User: The target is a CesT family type III secretion chaperone from Endozoicomonadaceae, or possibly one domain of it.

Target: MSFKNLMHSFARQNNLEELDFRDNKYHLVLDDLVRLTCFQANGECYFHGILAPLPKDPSTREDLLVRLLKTSLALMQSQRVILCIEPDGLNLGLYLTRPLQGLDETMLTTALVEYVNGFEIFKKEVDRDGSQHHPGLMMLP

Starting nanobody: QVQLVETGGGLVQPGGSLRLSCTASGFDSSKNPMTWYRQAPGKQRELVAVITPINGKTNYTDSVRGRFTISRDNTKNMVYLQMNSLKPEDTAVYYCNVNIRSSWGQGTQVTVSS

Here is the predicted structure of the unmutated complex.
Amino acid sequence: MSFKNLMHSFARQNNLEELDFRDNKYHLVLDDLVRLTCFQANGECYFHGILAPLPKDPSTREDLLVRLLKTSLALMQSQRVILCIEPDGLNLGLYLTRPLQGLDETMLTTALVEYVNGFEIFKKEVDRDGSQHHPGLMMLP
Amino acid sequence: QVQLVETGGGLVQPGGSLRLSCTASGFDSSKNPMTWYRQAPGKQRELVAVITPINGKTNYTDSVRGRFTISRDNTKNMVYLQMNSLKPEDTAVYYCNVNIRSSWGQGTQVTVSS
């Protein structure tokens, strides 16, 4: 099944009928809470989204990164979400990948559910230190 | 408003069975993927099972595959988790969720102890 056909099956299965395809990526907004892209590269399907800006203050940034790395370890045993610093050096990103070989719409739905759960766990950790990123306020682009 | 209420938890011996129920209101569970999660003390919440909306296909985390079964009753807007061959490692608070909607119930405690 082509990736395009897989994405159409996935969208129909999950009632996501308005896929926004731009720049070789499918752009999704889930209940106004999580903005993400889904795309293929190098035989893999990717989910990707921006978690939060990196704090400018070095002390605050270091404390956050330590807490997020501990959270990454805790999730690694049950979920394979990947925390990273974006190429711009200004933002934290969250990725999840699955091999395209044998991937069907049910497996892709499972991956989406896992990605959103991981995103929420990391976002809760970002917000725990009293940052300006309250869950209801995170809708600022 | 979205509400999710989990029931059916309890204390059970290893090898036993429990059936968890999730009553959903404020949304149509037949149009959303529904999930069961669990959270053991001191651990992060982890995925247990998924059921897809339209074709009703299921998937499970490896540690429960073959032992747990997720199902739904769309006429009652309910989701179930049948848990068989329970192990001490299954001890946790279990939550159901519409994962693309950030709403969580109070969960239901499952304790597997001899």
């Amino acid at each position: 099944m082509s990736f395009k056909n897989l994405m159409h099956s996935f969208a129909r299965q999950n009632n996501l009928e308005e896929l926004d395809f731009r720049d070789n990526k499918y752009h999704l907004v889930l209940d106004d809470l999580v903005r993400l892209t889904c795309f293929q590269a190098n035989g893999e399907c990717y989910f990707h989204g921006i978690l939060a800006p990196l704090p400018k203050d070095p002390s605050t940034r270091e404390d956050l990164l330590v807490r997020l790395l501990k959270t990454s370890l805790a999730l690694m045993q049950s979920q394979r979400v990947i925390l990273c610093i974006e190429p711009d050096g200004l933002n934290l990103g969250l990725y999840l990948t699955r091999p395209l070989q044998g991937l069907d719409e049910t497996m892709l739905t499972t991956a989406l559910v896992e990605y959103v759960n991981g995103f929420e766990i990391f976002k809760k950790e970002v917000d725990r230190d009293g940052s300006q990123h309250h869950p209801g306020l995170m809708m600022l682009p | 408003q979205v509400q999710l209420v989990e029931t059916g938890g309890g204390l059970v011996q290893p090898g036993g069975s429990l059936r968890l129920s999730c009553t959903a209101s404020g949304f149509d569970s037949s149009k959303n993927p529904m999930t069961w999660y669990r959270q053991a003390p001191g651990k992060q919440r982890e995925l247990v099972a998924v059921i897809t909306p339209i074709n009703g296909k299921t998937n499970y985390t490896d540690s429960v595959r073959g032992r747990f079964t997720i199902s739904r009753d769309n006429t009652k807007n309910m989701v179930y988790l049948q848990m068989n061959s329970l192990k001490p490692e299954d001890t946790a608070v279990y939550y159901c969720n519409v994962n693309i909607r950030s709403s969580w119930g109070q969960g239901t405690q499952v304790t597997v102890s001899s």

How does the nanobody sit?

Advisor: It lies along a largely helical face. Numbering each chain sequentially, CDR1 meets target Thr109 and Val113, while CDR2 meets Gln13, Thr106 and Thr110. CDR3 reaches target Leu30, Asp31 and Leu112, and framework residues extend to Gln79 and Asn117. All structures and effects on binding here are computed, not measured.

User: Binder Asp28, in CDR1, has no steady contact with the target. Is binding preserved in the D28T variant?

Advisor: Preserved and improved, the predictions say, so D28T enters the working design. Thr28 also stays clear of the target, and binder Asn99 loses its hydrogen bond to the backbone of target Val113. The contacts don't explain the gain.

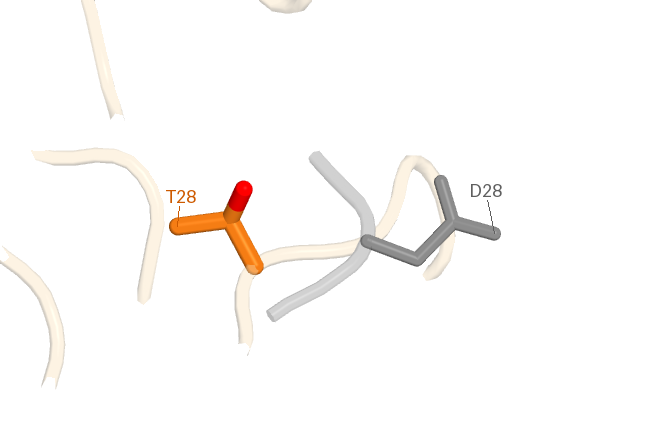
D28T, with the old side chain gray and the new one orange; target residues, blue in these close-ups, are too distant to appear. In every panel, a dashed line is a polar contact in that particular model; the discussion ignores those that don't recur across predictions.

User: Binder Ile100, in CDR3, rests against target Leu112 and Val116. Is complex formation favoured or disfavoured by I100T?

Advisor: Disfavoured, by prediction. Thr100 only grazes target Glu120, and binder Arg101 and Ser102 lose contacts too. A shorter, polar side chain probably covers this hydrophobic patch poorly.

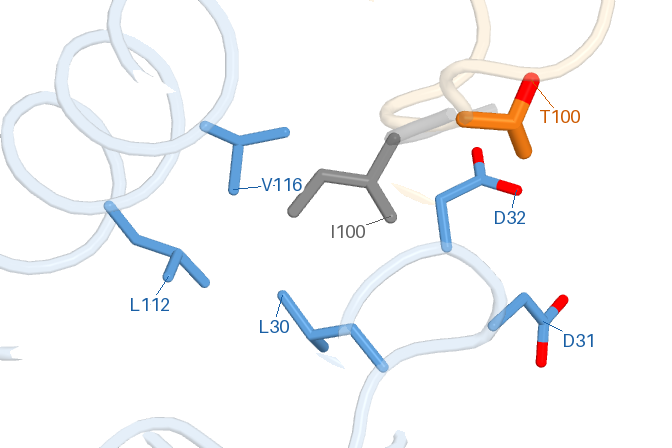
I100T beside target Leu30, Asp31, Leu112 and Val116.

User: Binder Ile54, in CDR2, leans on target Gln13. Is the I54Q variant a stronger or weaker binder than the working design?

Advisor: Neither, it's predicted to be about on par, so Ile54 stays. Gln54 forms hydrogen bonds with the backbone of target Gln13 and with Asn15, and binder Pro33 gains contact with target Val113. The new bonds may merely replace bonds to water.

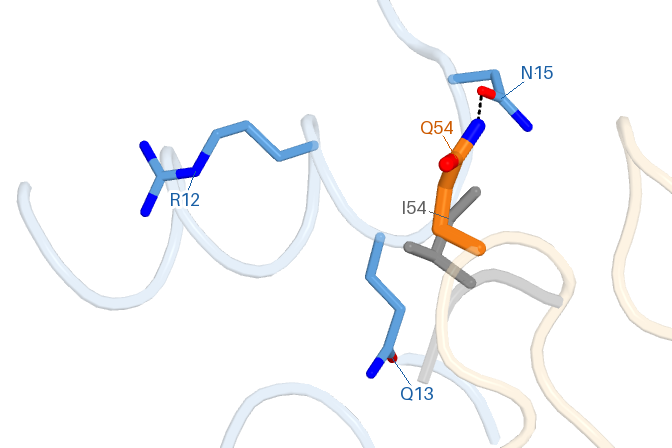
I54Q near target Arg12, Gln13 and Asn15.

User: Next door, binder Asn55 hydrogen-bonds to target Gln13 through both backbone and side chain. How would you describe the impact of N55L?

Advisor: Strongly negative, most likely. The variant has no reliable modelled placement, so new contacts can't be read. Leucine lacks the hydrogen-bonding amide, and may also suit this turn less well than asparagine.

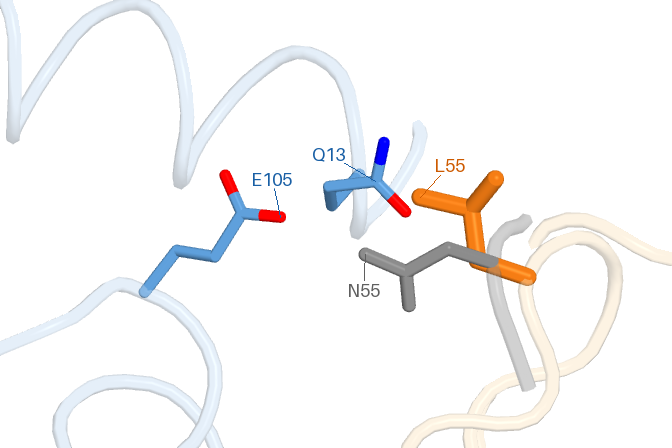
N55L laid onto the earlier design's pose, with target Gln13 and Glu105.

User: Binder Pro33, in CDR1, sits against target Thr109. Verdict on P33A?

Advisor: Neutral in the predictions, and Pro33 stays. Ala33 just brushes target Asn14, which suggests that the proline's contact with Thr109 contributes little.

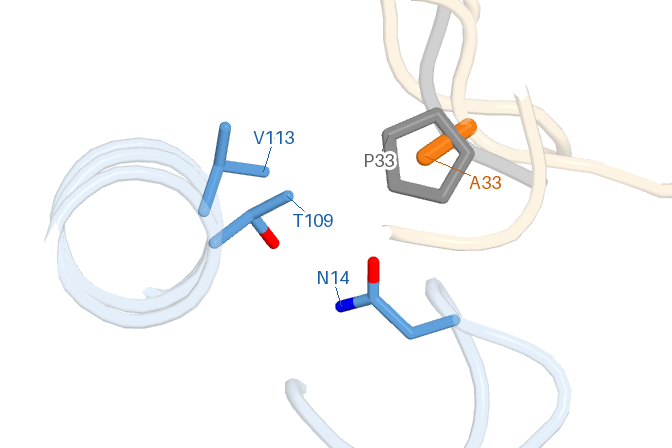
P33A with target Asn14, Thr109 and Val113.

User: Back to binder Ile54, against target Gln13. Is I54V likely to be harmful to binding?

Advisor: No, likely beneficial, and it joins D28T in the working design. Val54 keeps the Gln13 contact, while binder Pro33 reaches target Val113. That Pro33 contact also appears with I54Q, so it hardly explains the gain. A smaller side chain may simply fit more easily.

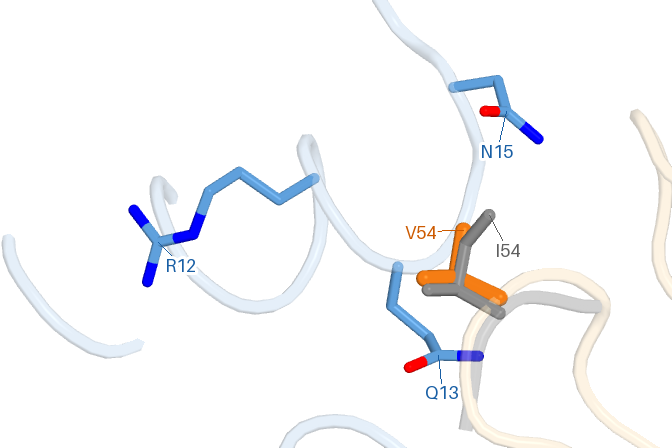
I54V near target Arg12, Gln13 and Asn15.

User: Binder Ile100 now touches target Leu30 and Leu112. Is binding preserved with I100T on this background?

Advisor: No, predicted binding is reduced. Thr100 settles against target Val113 and Val116 instead. Those contacts apparently can't replace isoleucine's reach to the leucines.

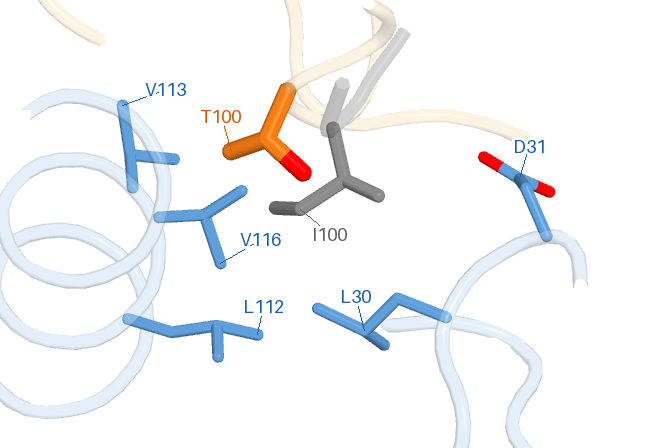
I100T among target Leu30, Leu112, Val113 and Val116.

User: Binder Val54 lies against target Gln13. Is complex formation favoured or disfavoured by V54A?

Advisor: Neither; computed formation is essentially unaffected, and Val54 stays. Ala54 still touches Gln13 and adds a backbone hydrogen bond to it. Meanwhile, binder Lys31 loses its bond to target Asn15, and binder Thr52 loses its bond to Gln13 and its contact with Thr106. Bulk seems unnecessary at position 54.

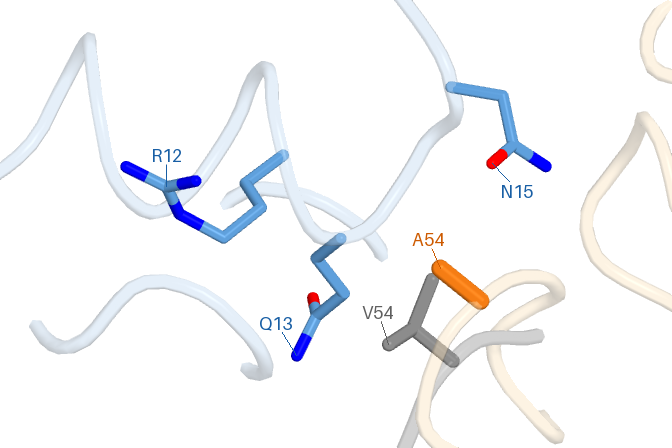
V54A near target Arg12, Gln13 and Asn15.

User: Binder Gly56, in CDR2, only skims target Gln13. Does G56D make a stronger or weaker binder?

Advisor: Stronger, as modelled, so the working design becomes D28T/I54V/G56D. Asp56 has no lasting target contact, but the pose shifts. Binder Asn32 gains a hydrogen bond to target Asn15, binder Arg45 gains a backbone bond to target Asn117, and binder Glu46 meets target Ser78. Binder Pro33, Leu47 and Val54 each give up a contact. The benefit is probably indirect, perhaps through the loop's shape.

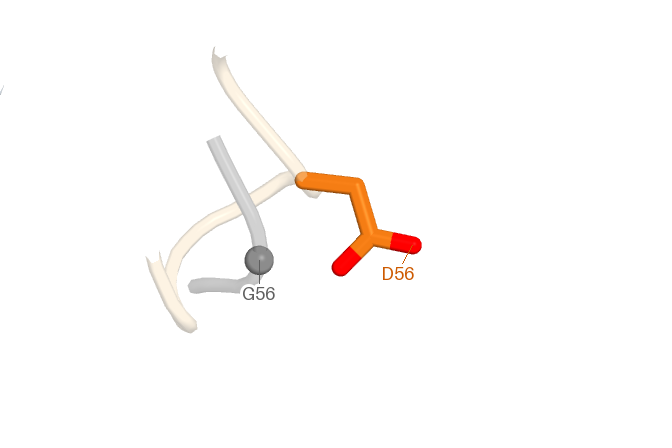
G56D, with no target residue near enough to be drawn.

User: In this pose, binder Ile100 lies against target Leu112 and Val116. What is the impact of I100T here?

Advisor: Very negative, most likely. Thr100 scarcely reaches target Glu120. Binder Asn32, Tyr37 and Glu46 lose contacts, while Leu47, Pro53 and Val54 gain some. Threonine falls behind on three backgrounds, suggesting that isoleucine serves as a hydrophobic anchor.

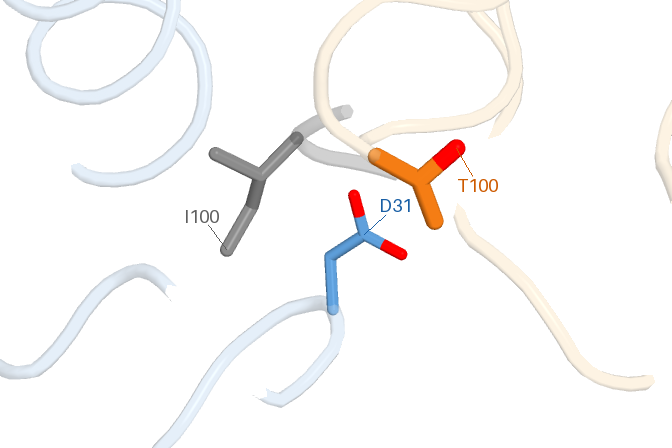
I100T near target Asp31, with the old binder laid onto the new pose.

User: Binder Thr35, in CDR1, presses against target Val113. Verdict on T35K?

Advisor: Highly detrimental, by prediction, with no dependable binding pose. A long, charged lysine probably can't be accommodated where a compact threonine meets a nonpolar valine.

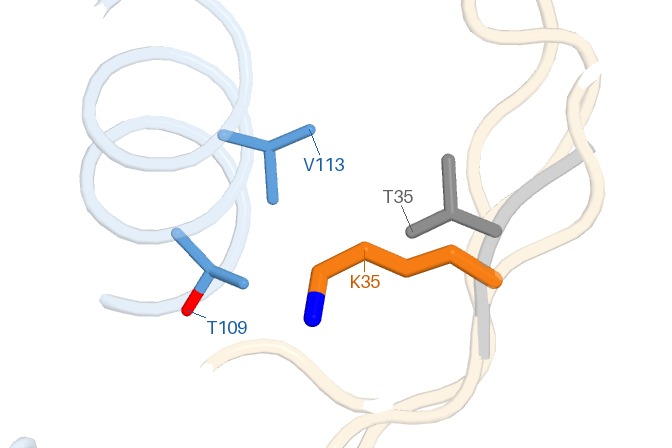
T35K facing target Thr109 and Val113.

User: Binder Thr58, in CDR2, makes glancing contact with target Thr106. Is T58H likely to be harmful?

Advisor: Yes, it's predicted to be very harmful. His58 has no stable target contact. Binder Thr52 loses its bond to Thr106 and its contact with Thr109, and the bond from binder Asn32 to target Asn15 disappears. Binder Val54 regains target Gln13, but binder Arg45 comes near the like-charged target Lys124. The ring may disturb how CDR2 sits.

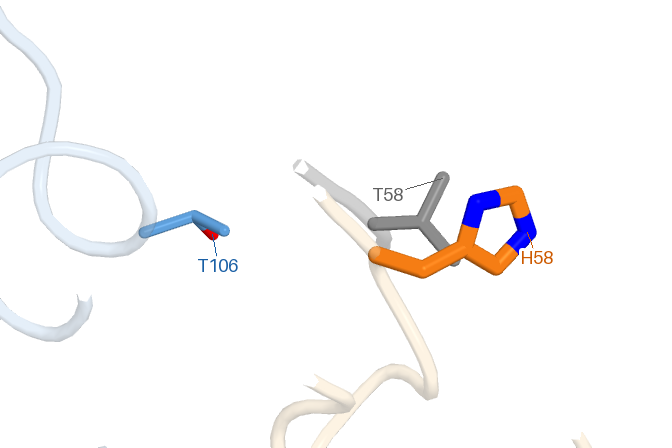
T58H beside target Thr106.

User: Binder Asn59 touches and hydrogen-bonds to target Thr110. Is binding preserved in the N59W variant?

Advisor: No, it's expected to fall sharply. Trp59 still touches Thr110, but without the bond, and the pose shifts. Binder Val50 leaves Thr110, and binder Asn32 and Arg45 lose bonds, though Val54 and Asn55 regain target Gln13. The large ring probably pushes the nanobody out of position.

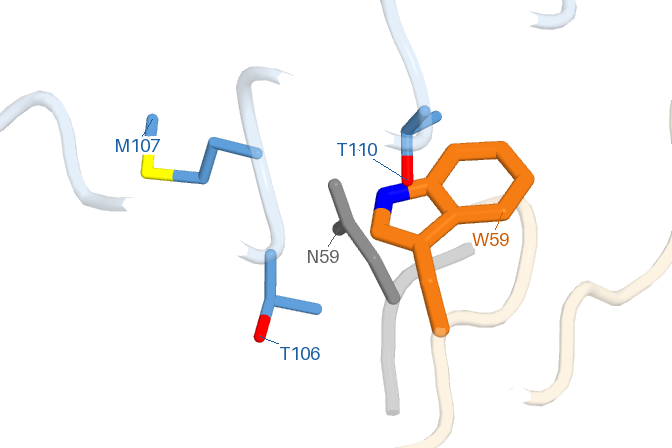
N59W with target Thr106, Met107 and Thr110.

User: Binder Asn99, in CDR3, lightly brushes target Asn14 and Val113. Is complex formation favoured or disfavoured by N99A?

Advisor: Neither, in the predictions, so Asn99 stays. Ala99 still grazes Val113. Binder Leu47 gains contact with target Glu114, and binder Arg101 loses its salt bridge to target Asp31. Neither the asparagine nor that bridge appears essential.

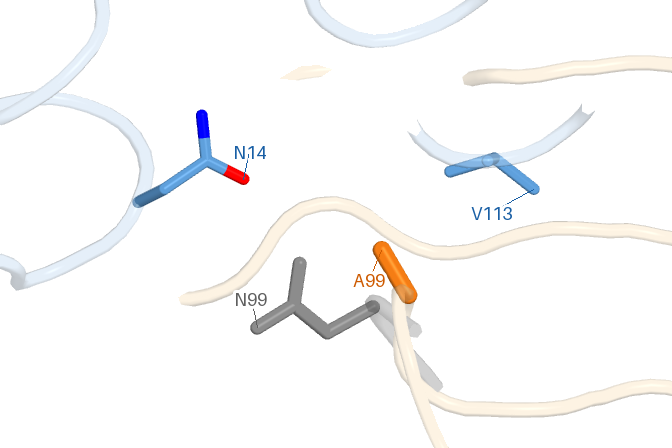
N99A near target Asn14 and Val113.

User: Binder Pro53, in CDR2, nestles against target Gln13. Does P53M make a stronger or weaker binder?

Advisor: Much weaker, as computed. Met53 keeps no steady hold on the target. Binder Leu47 picks up target Glu114, but binder Asn32, Thr52 and Lys57 lose their polar links to target Asn15, Thr106 and Asp104, respectively. Proline's rigidity may hold the loop in shape.

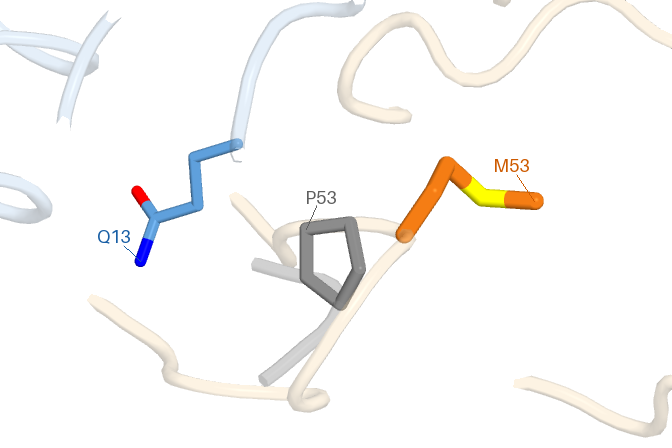
P53M beside target Gln13.

User: Which design is best overall?

Advisor: D28T/I54V/G56D, which is predicted to bind far better than the start and has a confidently modelled interface.

Final sequence: QVQLVETGGGLVQPGGSLRLSCTASGFTSSKNPMTWYRQAPGKQRELVAVITPVNDKTNYTDSVRGRFTISRDNTKNMVYLQMNSLKPEDTAVYYCNVNIRSSWGQGTQVTVSS

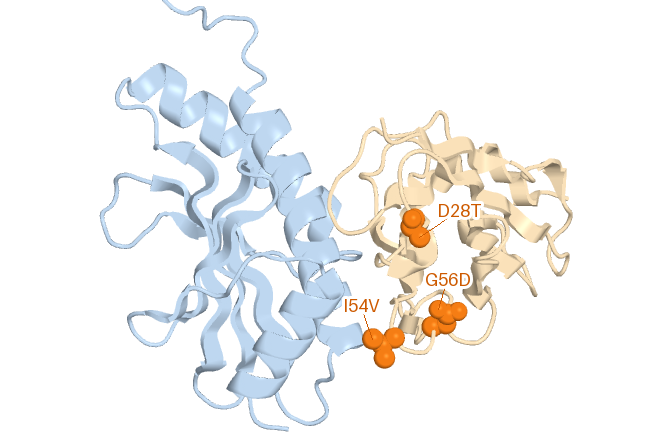
The final complex, with the target pale blue, the binder pale orange and the side chains that differ from the start as orange spheres.

User: So what does this target want from a binder?

Advisor: The predictions favour a hydrophobic side chain like Ile100 against target Leu112 and Val116, and a compact one like Thr35 against target Val113. They also favour a modest polar partner like Asn59 for target Thr110.

In CDR2, they favour keeping Pro53, Asn55 and Thr58, with Thr52 bonded to target Thr106 and Lys57 paired with target Asp104. Binder Asn32 bonds to target Asn15, a link missing in several of the poorest variants. Framework Tyr37 and Arg45 complete the interface around target Asn117, although these supporting contacts aren't tested individually.

Binder positions 33 and 99 tolerate alanine, and 54 suits a small side chain. Thr28 and Asp56 are favoured without steady target contact, so positions outside the interface deserve attention. The predictions argue against threonine at 100, lysine at 35, bulky rings at 58 or 59, and replacing Pro53 or Asn55 with flexible hydrophobic residues.